A methionine on a strand of copper resistance protein C from Alteromonadaceae, together with a nearby isoleucine, offers a binder a small hydrophobic patch between largely polar loops. The binder examined here is a helical miniprotein of 94 residues. All structures and changes in binding are computational predictions, not experimental observations.

Target sequence: MLKRAALLTVLSLFFATSALAHTSLKTSEPEAGAMLMSSPETLTLNWGSAVNPISVKVKDASGQPVDFSFSPSSEASESFSWSLPSLKPGQYTVSWVAMGKDAHKIQGDFGFMVH

Starting binder: DELTEEEIEVVLKILEKLFKELRERAEKGIMDEEARELIFNIIHVFDELLKRAAEKKYRKKIIRFLKQFEKILKEIGQYDAAEIARKLIKKYEQ

This is the structural model for those sequences.
Amino acid sequence: MLKRAALLTVLSLFFATSALAHTSLKTSEPEAGAMLMSSPETLTLNWGSAVNPISVKVKDASGQPVDFSFSPSSEASESFSWSLPSLKPGQYTVSWVAMGKDAHKIQGDFGFMVH
Amino acid sequence: DELTEEEIEVVLKILEKLFKELRERAEKGIMDEEARELIFNIIHVFDELLKRAAEKKYRKKIIRFLKQFEKILKEIGQYDAAEIARKLIKKYEQ
Repeated sequence: MLKRAALLTVLSLFFATSALAHTSLKTSEPEAGAMLMSSPETLTLNWGSAVNPISVKVKDASGQPVDFSFSPSSEASESFSWSLPSLKPGQYTVSWVAMGKDAHKIQGDFGFMVH
Repeated sequence: DELTEEEIEVVLKILEKLFKELRERAEKGIMDEEARELIFNIIHVFDELLKRAAEKKYRKKIIRFLKQFEKILKEIGQYDAAEIARKLIKKYEQ
């Protein structure tokens, strides 16, 4: 039992590493951890390879969703941008889910602050 | 997390494009490890779609696409994957 559990744990870590190496978020605007002096007008996400974004959500510090015109895309691209509403000063979290060309789900999140 | 109607529709459109790519690979005789990984990833996507949308109006549409996939898998000689797709159809059609 211990041998099988240890093998599964090692295998899981190996697969997770390989998945991240194939497709990941390369950059964003706002950048992860950015401290902005004003409300950003757009959210731009750039991946290392072409993906289909399925879900992108922005939440304020209280966990309330920021409503913006996100639509998932059946057309793959390395880059997507969306217009943002005016954001009040505070901390924001962006969470995203995308599909790679191999149908593998990838996801991540990052934060930024509006002063 | 439940998928929205729009998210389900877009995922199904993506899957339809992937069905076309699999047929093209099979026509060229290129059914390598990458193609098999894609097949099983697609099955996983169908499983997720059915789990997260099973209570909603999209279940029948998802099953229709999965039946199309099963047929393609049989056509390209991927019988083990086709059997898995068939079992998944049977599970959610009831």

Initially, the binder's first helix lays Val11 and Ile14 against this methionine, target Met99, while Glu7 and Val11 meet target Ile54. Along the same helix, Glu6, Val10, Lys13 and Lys17 follow the target loop from Ser71 to Glu75. From the second helix, Leu38 and Asn41 reach the region of target Asp102 and Ala103. Each candidate makes two swaps in the parent sequence, the best binder so far.

Methionine in place of Val10, with tyrosine in place of Asn41, likely makes the binder far looser. The model cannot place this candidate reliably. In the parent, Val10 rests on target Pro72, Ser73 and Ser74, and Asn41 hydrogen-bonds to the backbone of target Asp102, so either larger side chain might crowd the interface.

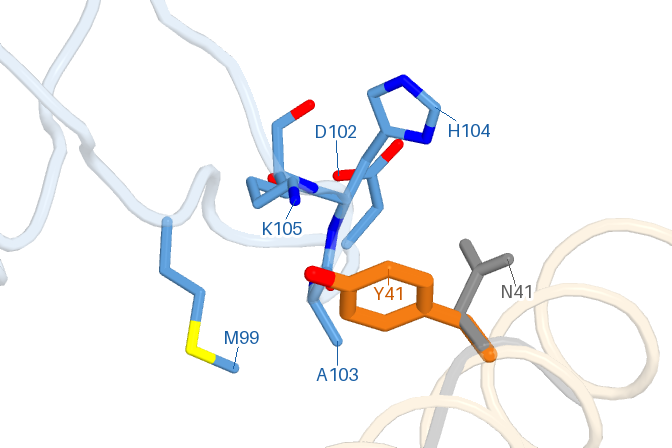
Tyrosine (new, orange) in place of Asn41 (old, gray), overlaid on the parent's pose, with target Met99 and Asp102 to Lys105 (blue). Only one of the repeated predictions is pictured each time, with dashes for its possible hydrogen bonds; only those that persist from model to model count as bonds in the text.

With arginine in place of Lys17 and valine in place of Leu18, predicted binding deteriorates. Arginine keeps the hydrogen bond to the backbone of target Ser74 but loses the salt bridge to target Glu75. The shorter valine gives up leucine's light contact with target Lys101 and Ala103. This candidate alone cannot separate the two losses.

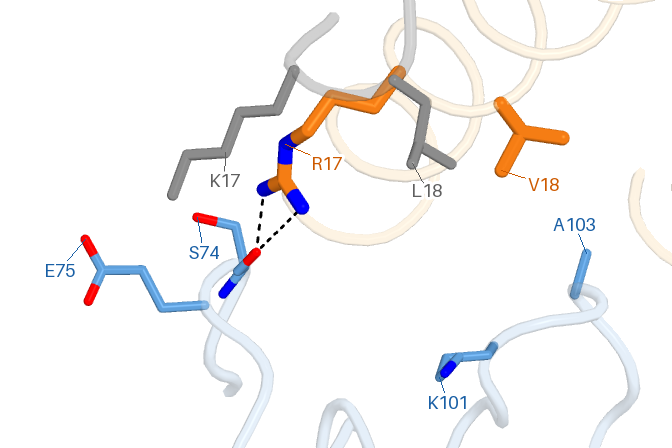
Arginine in place of Lys17 and valine in place of Leu18, with target Ser74, Glu75, Lys101 and Ala103.

With isoleucine in place of Val11 and arginine in place of Glu37, modelled binding goes up. Ile11 still contacts target Ile54 and Met99, and its extra carbon may fill the hydrophobic patch better. Arg37 grazes target Asp102, bringing a complementary charge where glutamate had no stable contact, and binder Val45 now reaches target Met99. Either swap could be responsible, and both enter the parent sequence.

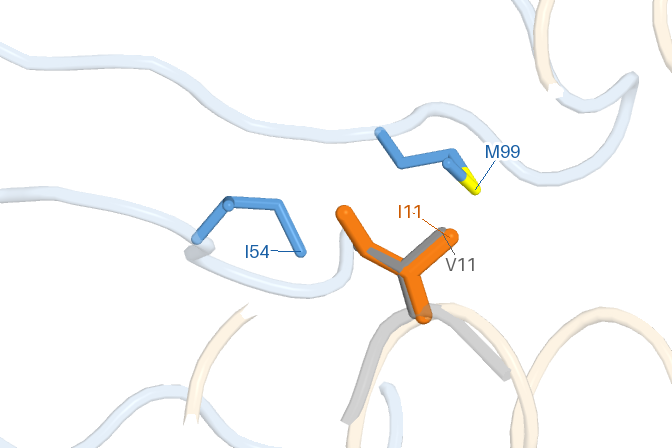
Isoleucine in place of Val11, with target Ile54 and Met99.

For aspartate in place of Glu6 and serine in place of Asn41, affinity is estimated to be far lower than the parent's. Asp6 still touches target Pro72 but loses the hydrogen bond and packing with target Ser71. Ser41 only skims the target and no longer bonds to its Asp102 backbone. Both replacements remain polar but appear too short to reach their partners.

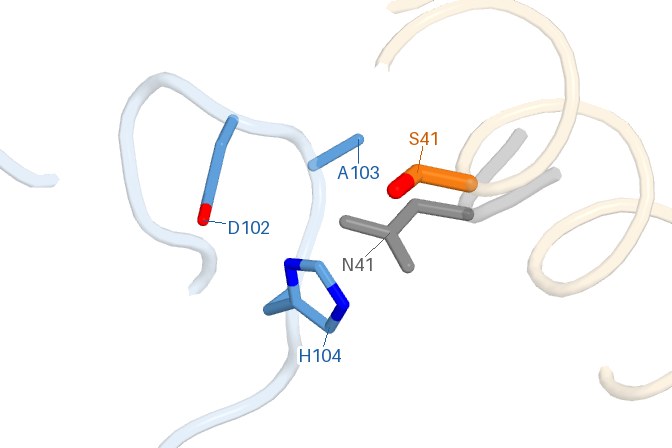
Serine in place of Asn41, with target Asp102, Ala103 and His104.

The computed affinity conferred by lysine in place of Leu38 and glutamine in place of Asn41 trails the parent's. Lys38 adds a salt bridge to target Asp102, while Gln41 trades the bond to that residue's backbone for bonds to target His104 and the Ala103 backbone. Binder Glu34 now lies near the like-charged target Asp102. That repulsion, or the shifted hydrogen bonding, may outweigh the additions.

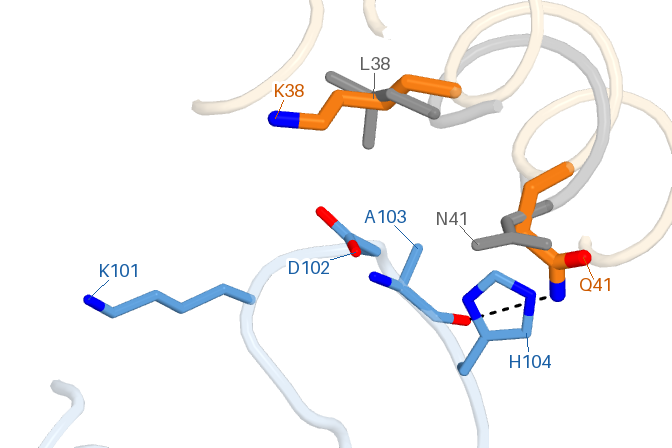
Lysine in place of Leu38 and glutamine in place of Asn41, with target Lys101 to His104.

Glutamine in place of Glu7, with threonine in place of Val10, likely makes the binder tighter. Gln7 stays against target Ile54 and adds a hydrogen bond to its backbone, plausibly because an amide can donate a hydrogen where a carboxylate cannot. Threonine, similar to valine in shape, keeps the contacts with target Pro72, Ser73 and Ser74. Both swaps are carried forward.

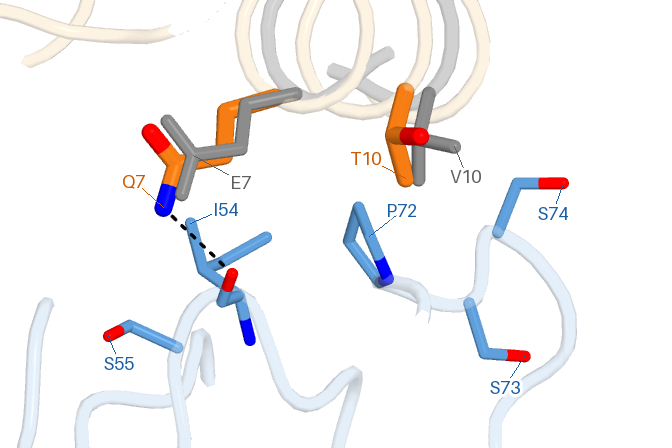
Glutamine in place of Glu7 and threonine in place of Val10, with target Ile54, Ser55 and Pro72 to Ser74.

With valine in place of Thr10 and arginine in place of Glu55, predicted binding remains comparable, and the parent is kept. Valine covers the same three target loop residues, and position 55, in a binder loop, has no lasting contact in either form. The threonine hydroxyl therefore seems dispensable, which points to Gln7 as the likelier source of the preceding gain.

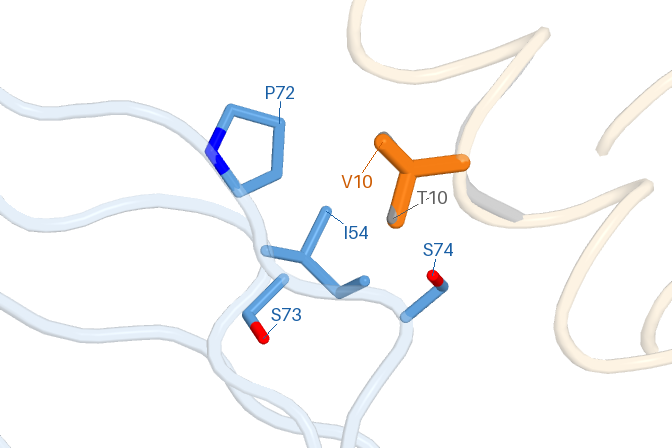
Valine in place of Thr10, with target Ile54 and Pro72 to Ser74.

With histidine in place of Leu18 and lysine in place of Arg59, modelled binding stays about level, and neither swap is retained. Leu18 rests against target Ala103 in the current parent, whereas histidine only brushes target Lys101 and Ala103. Binder Asn41 picks up a contact with target His104, which may compensate. Position 59, on the binder's third helix, does not engage the target.

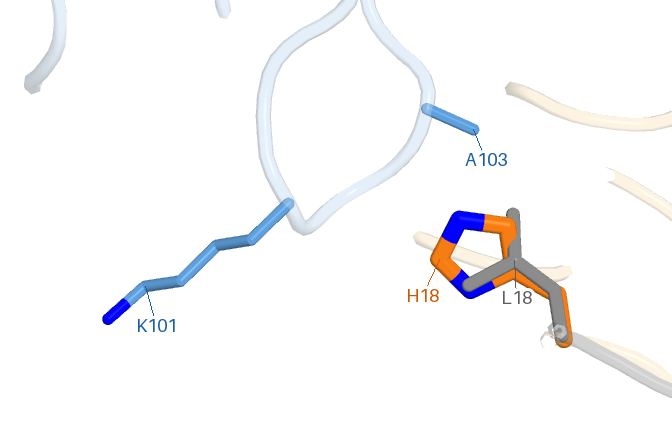
Histidine in place of Leu18, with target Lys101 and Ala103 and the parent overlaid on the new pose.

For lysine in place of Glu16 and histidine in place of Leu18, estimated affinity is close to that of the parent, which stands. Neither side chain at binder position 16 holds a target contact, which may explain why the charge reversal is tolerated. His18 again lightly touches target Lys101 and Ala103, suggesting that leucine is not essential here.

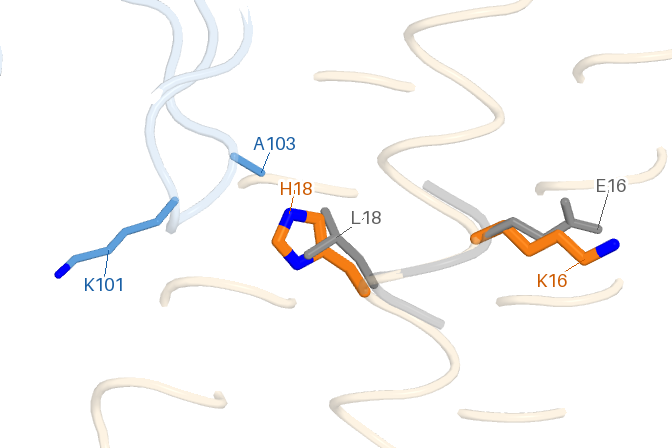
Lysine in place of Glu16 and histidine in place of Leu18, with target Lys101 and Ala103.

The affinity expected from leucine in place of Gln7 and alanine in place of Thr10 trails the parent's by a wide margin. Leucine contacts target Ile54 and Pro72, but its side chain cannot hydrogen-bond to the backbone. Alanine reaches only target Pro72, and binder Ile11 loses target Met99. Hydrophobic contact at position 7 apparently does not offset these combined losses.

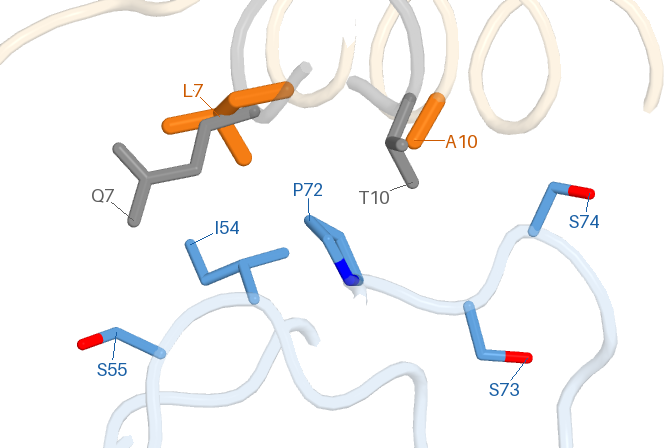
Leucine in place of Gln7 and alanine in place of Thr10, with target Ile54, Ser55 and Pro72 to Ser74.

Arginine in place of Lys17, with lysine in place of Glu27, likely makes the binder neither tighter nor looser, so the parent is unchanged. Arg17 loses both the bond to target Ser74 and the salt bridge to target Glu75, while binder position 27 stays out of contact. These two polar links may contribute little, as is common for interactions exposed to water.

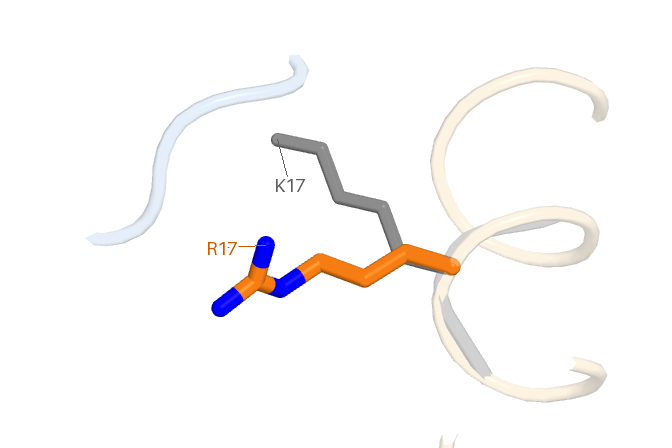
Arginine in place of Lys17, with the parent overlaid on the new pose and no target residue near enough to draw.

With asparagine in place of Lys17 and aspartate in place of Ile42, predicted binding weakens. Asn17 loses both of lysine's polar links and merely grazes target Ser74. Asp42, like isoleucine, has only marginal contact with target Ala103. Because the previous candidate tolerates losing the same links, a charge at formerly hydrophobic position 42 is a plausible cause, though it is not isolated.

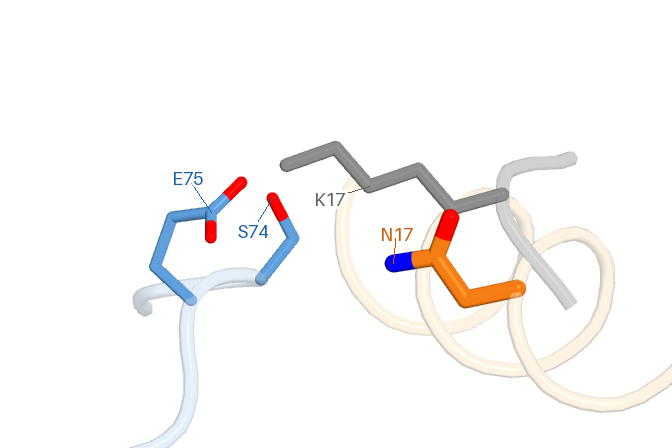
Asparagine in place of Lys17, with target Ser74 and Glu75.

With lysine in place of Ile14 and glutamate in place of Leu18, modelled binding drops sharply, and no dependable bound arrangement emerges. In the parent, Ile14 sits among target Asn52, Ser74 and Met99, and Leu18 meets target Ala103. Burying charges at these packing sites would probably be costly.

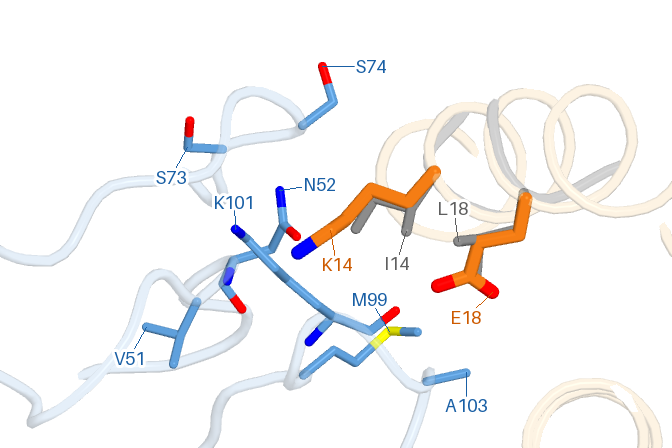
Lysine in place of Ile14 and glutamate in place of Leu18, overlaid on the parent's pose near target Asn52, Ser74, Met99 and Ala103.

For glutamate in place of both Gln7 and Thr10, affinity is estimated to be far lower than the parent's. The complex is too uncertain to assign contacts. Glutamate cannot donate Gln7's hydrogen bond, yet the starting binder docks with Glu7. Suspicion thus falls on the longer, charged Glu10 against the target loop, or on the two acids together.

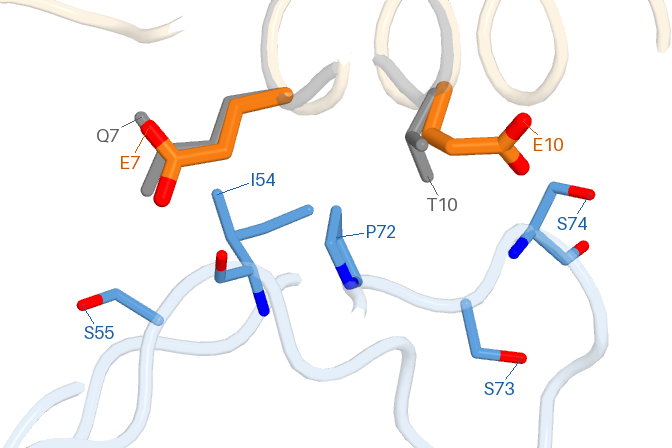
Glutamate in place of Gln7 and Thr10, overlaid on the parent's pose, with target Ile54, Ser55 and Pro72 to Ser74.

The computed affinity conferred by arginine in place of Lys17 and glutamate in place of Lys61 roughly equals the parent's, and neither is adopted. Here arginine keeps both links to target Ser74 and Glu75, and binder position 61 makes no stable contact. Arg17 thus appears neutral with or without those links, implicating Val18 in the earlier loss when the two were paired.

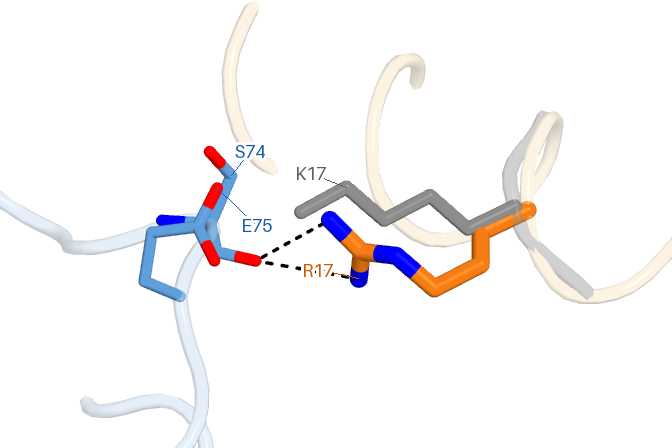
Arginine in place of Lys17, with target Ser74 and Glu75.

Threonine in place of Glu6, with aspartate in place of Gln7, likely makes the binder much looser. Thr6 retains target Pro72 but not Ser71, Asp7 only skims target Ile54 and Pro72, and binder Ile11 parts from target Met99. With both hydrogen bonds gone, the shorter side chains may leave this end of the helix poorly seated.

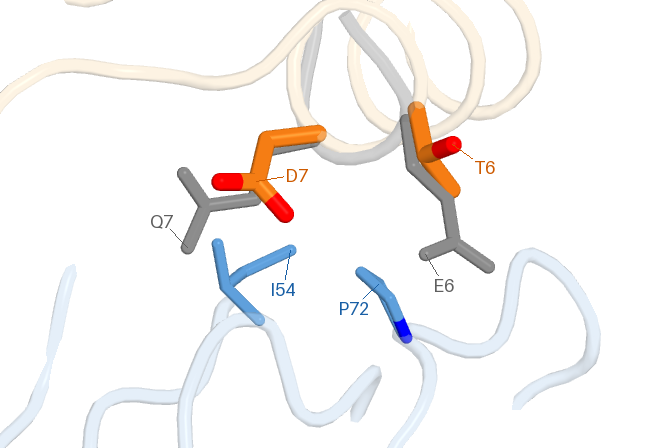
Threonine in place of Glu6 and aspartate in place of Gln7, with target Ile54 and Pro72 and the parent overlaid on the new pose.

With leucine in place of Ile14 and alanine in place of Leu18, predicted binding deteriorates. Leu14 keeps isoleucine's three target partners, but Ala18 no longer reaches target Ala103. Binder Lys17 loses its salt bridge, while Gln7 gains contact with target Pro72. Reduced bulk at position 18 could explain the result, as could altered branching at position 14.

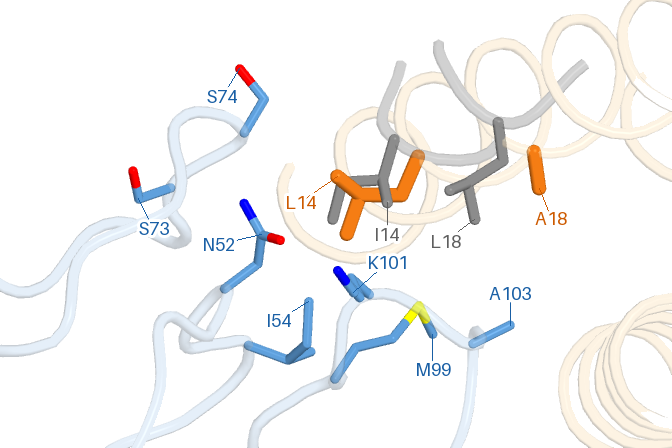
Leucine in place of Ile14 and alanine in place of Leu18, near target Asn52, Ser74, Met99 and Ala103.

With glutamine in place of Ile14 and methionine in place of Glu48, modelled binding falls steeply, and the binder finds no reliable placement. Its Glu48 has no persistent target contact in the parent, so the likelier cause is a polar amide where isoleucine covered target Met99.

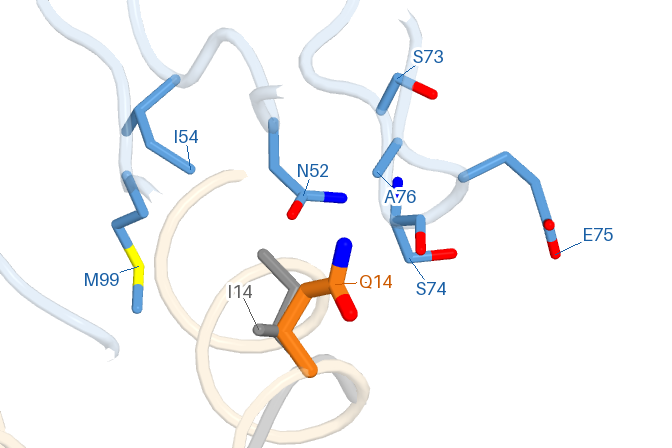
Glutamine in place of Ile14, overlaid on the parent's pose near target Asn52, Ile54, Ser74 and Met99.

For threonine in place of Ile14 and alanine in place of Leu18, estimated affinity is lower than the parent's. Thr14 holds target Met99 but loses target Asn52 and Ser74, and Ala18 again falls short of the target. Threonine's isoleucine-like branching may preserve docking, while the two smaller side chains cover less surface.

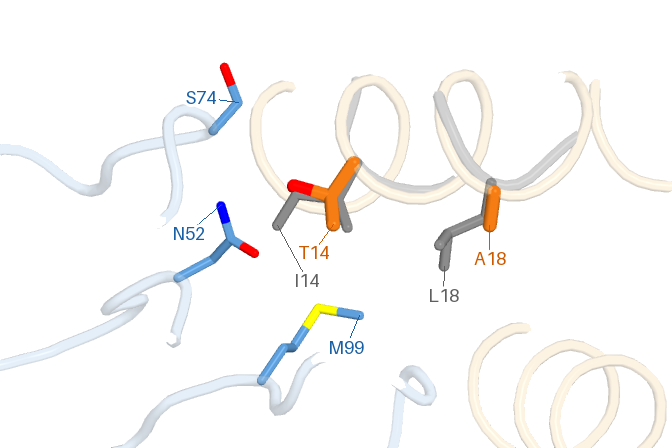
Threonine in place of Ile14 and alanine in place of Leu18, with target Asn52, Ser74 and Met99 and the parent overlaid on the new pose.

The best design carries glutamine in place of Glu7, threonine in place of Val10, isoleucine in place of Val11 and arginine in place of Glu37. It is predicted to bind far better than the starting binder, with a confidently modelled interface.

Final binder: DELTEEQIETILKILEKLFKELRERAEKGIMDEEARRLIFNIIHVFDELLKRAAEKKYRKKIIRFLKQFEKILKEIGQYDAAEIARKLIKKYEQ

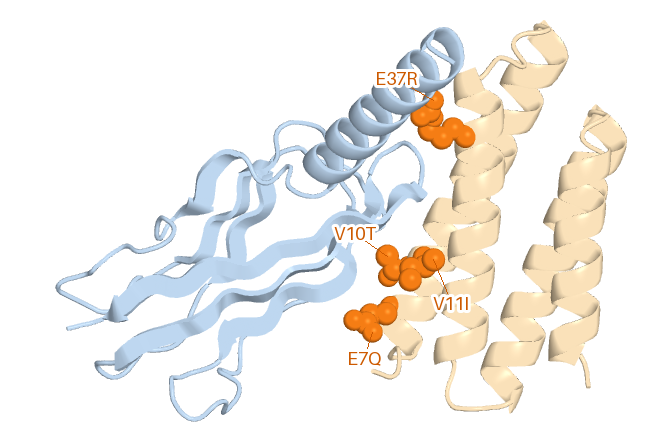
The final complex, with the target pale blue, the binder pale orange and side chains that differ from the start as orange spheres.

For this target, the predictions favor a helix that covers Met99 and Ile54 with branched hydrophobic side chains, best represented by isoleucine at binder positions 11 and 14. Around them, they favor polar residues of the right length for hydrogen bonding: Glu6 to target Ser71, Gln7 to the target Ile54 backbone and, from the second helix, Asn41 to the target Asp102 backbone. Binder position 10 suits a compact threonine or valine, position 18 a residue as large as leucine or histidine, and position 17 either lysine or arginine. Arg37 may help near target Asp102.

Because the swaps come in pairs, these individual preferences remain inferences. The predictions argue against charged or polar residues at binder position 14, long or very small ones at 10, shorter ones at 6, 7 and 18, an acid at 42, and resizing Asn41. They favor close hydrophobic packing and well-placed hydrogen bonds over additional salt bridges.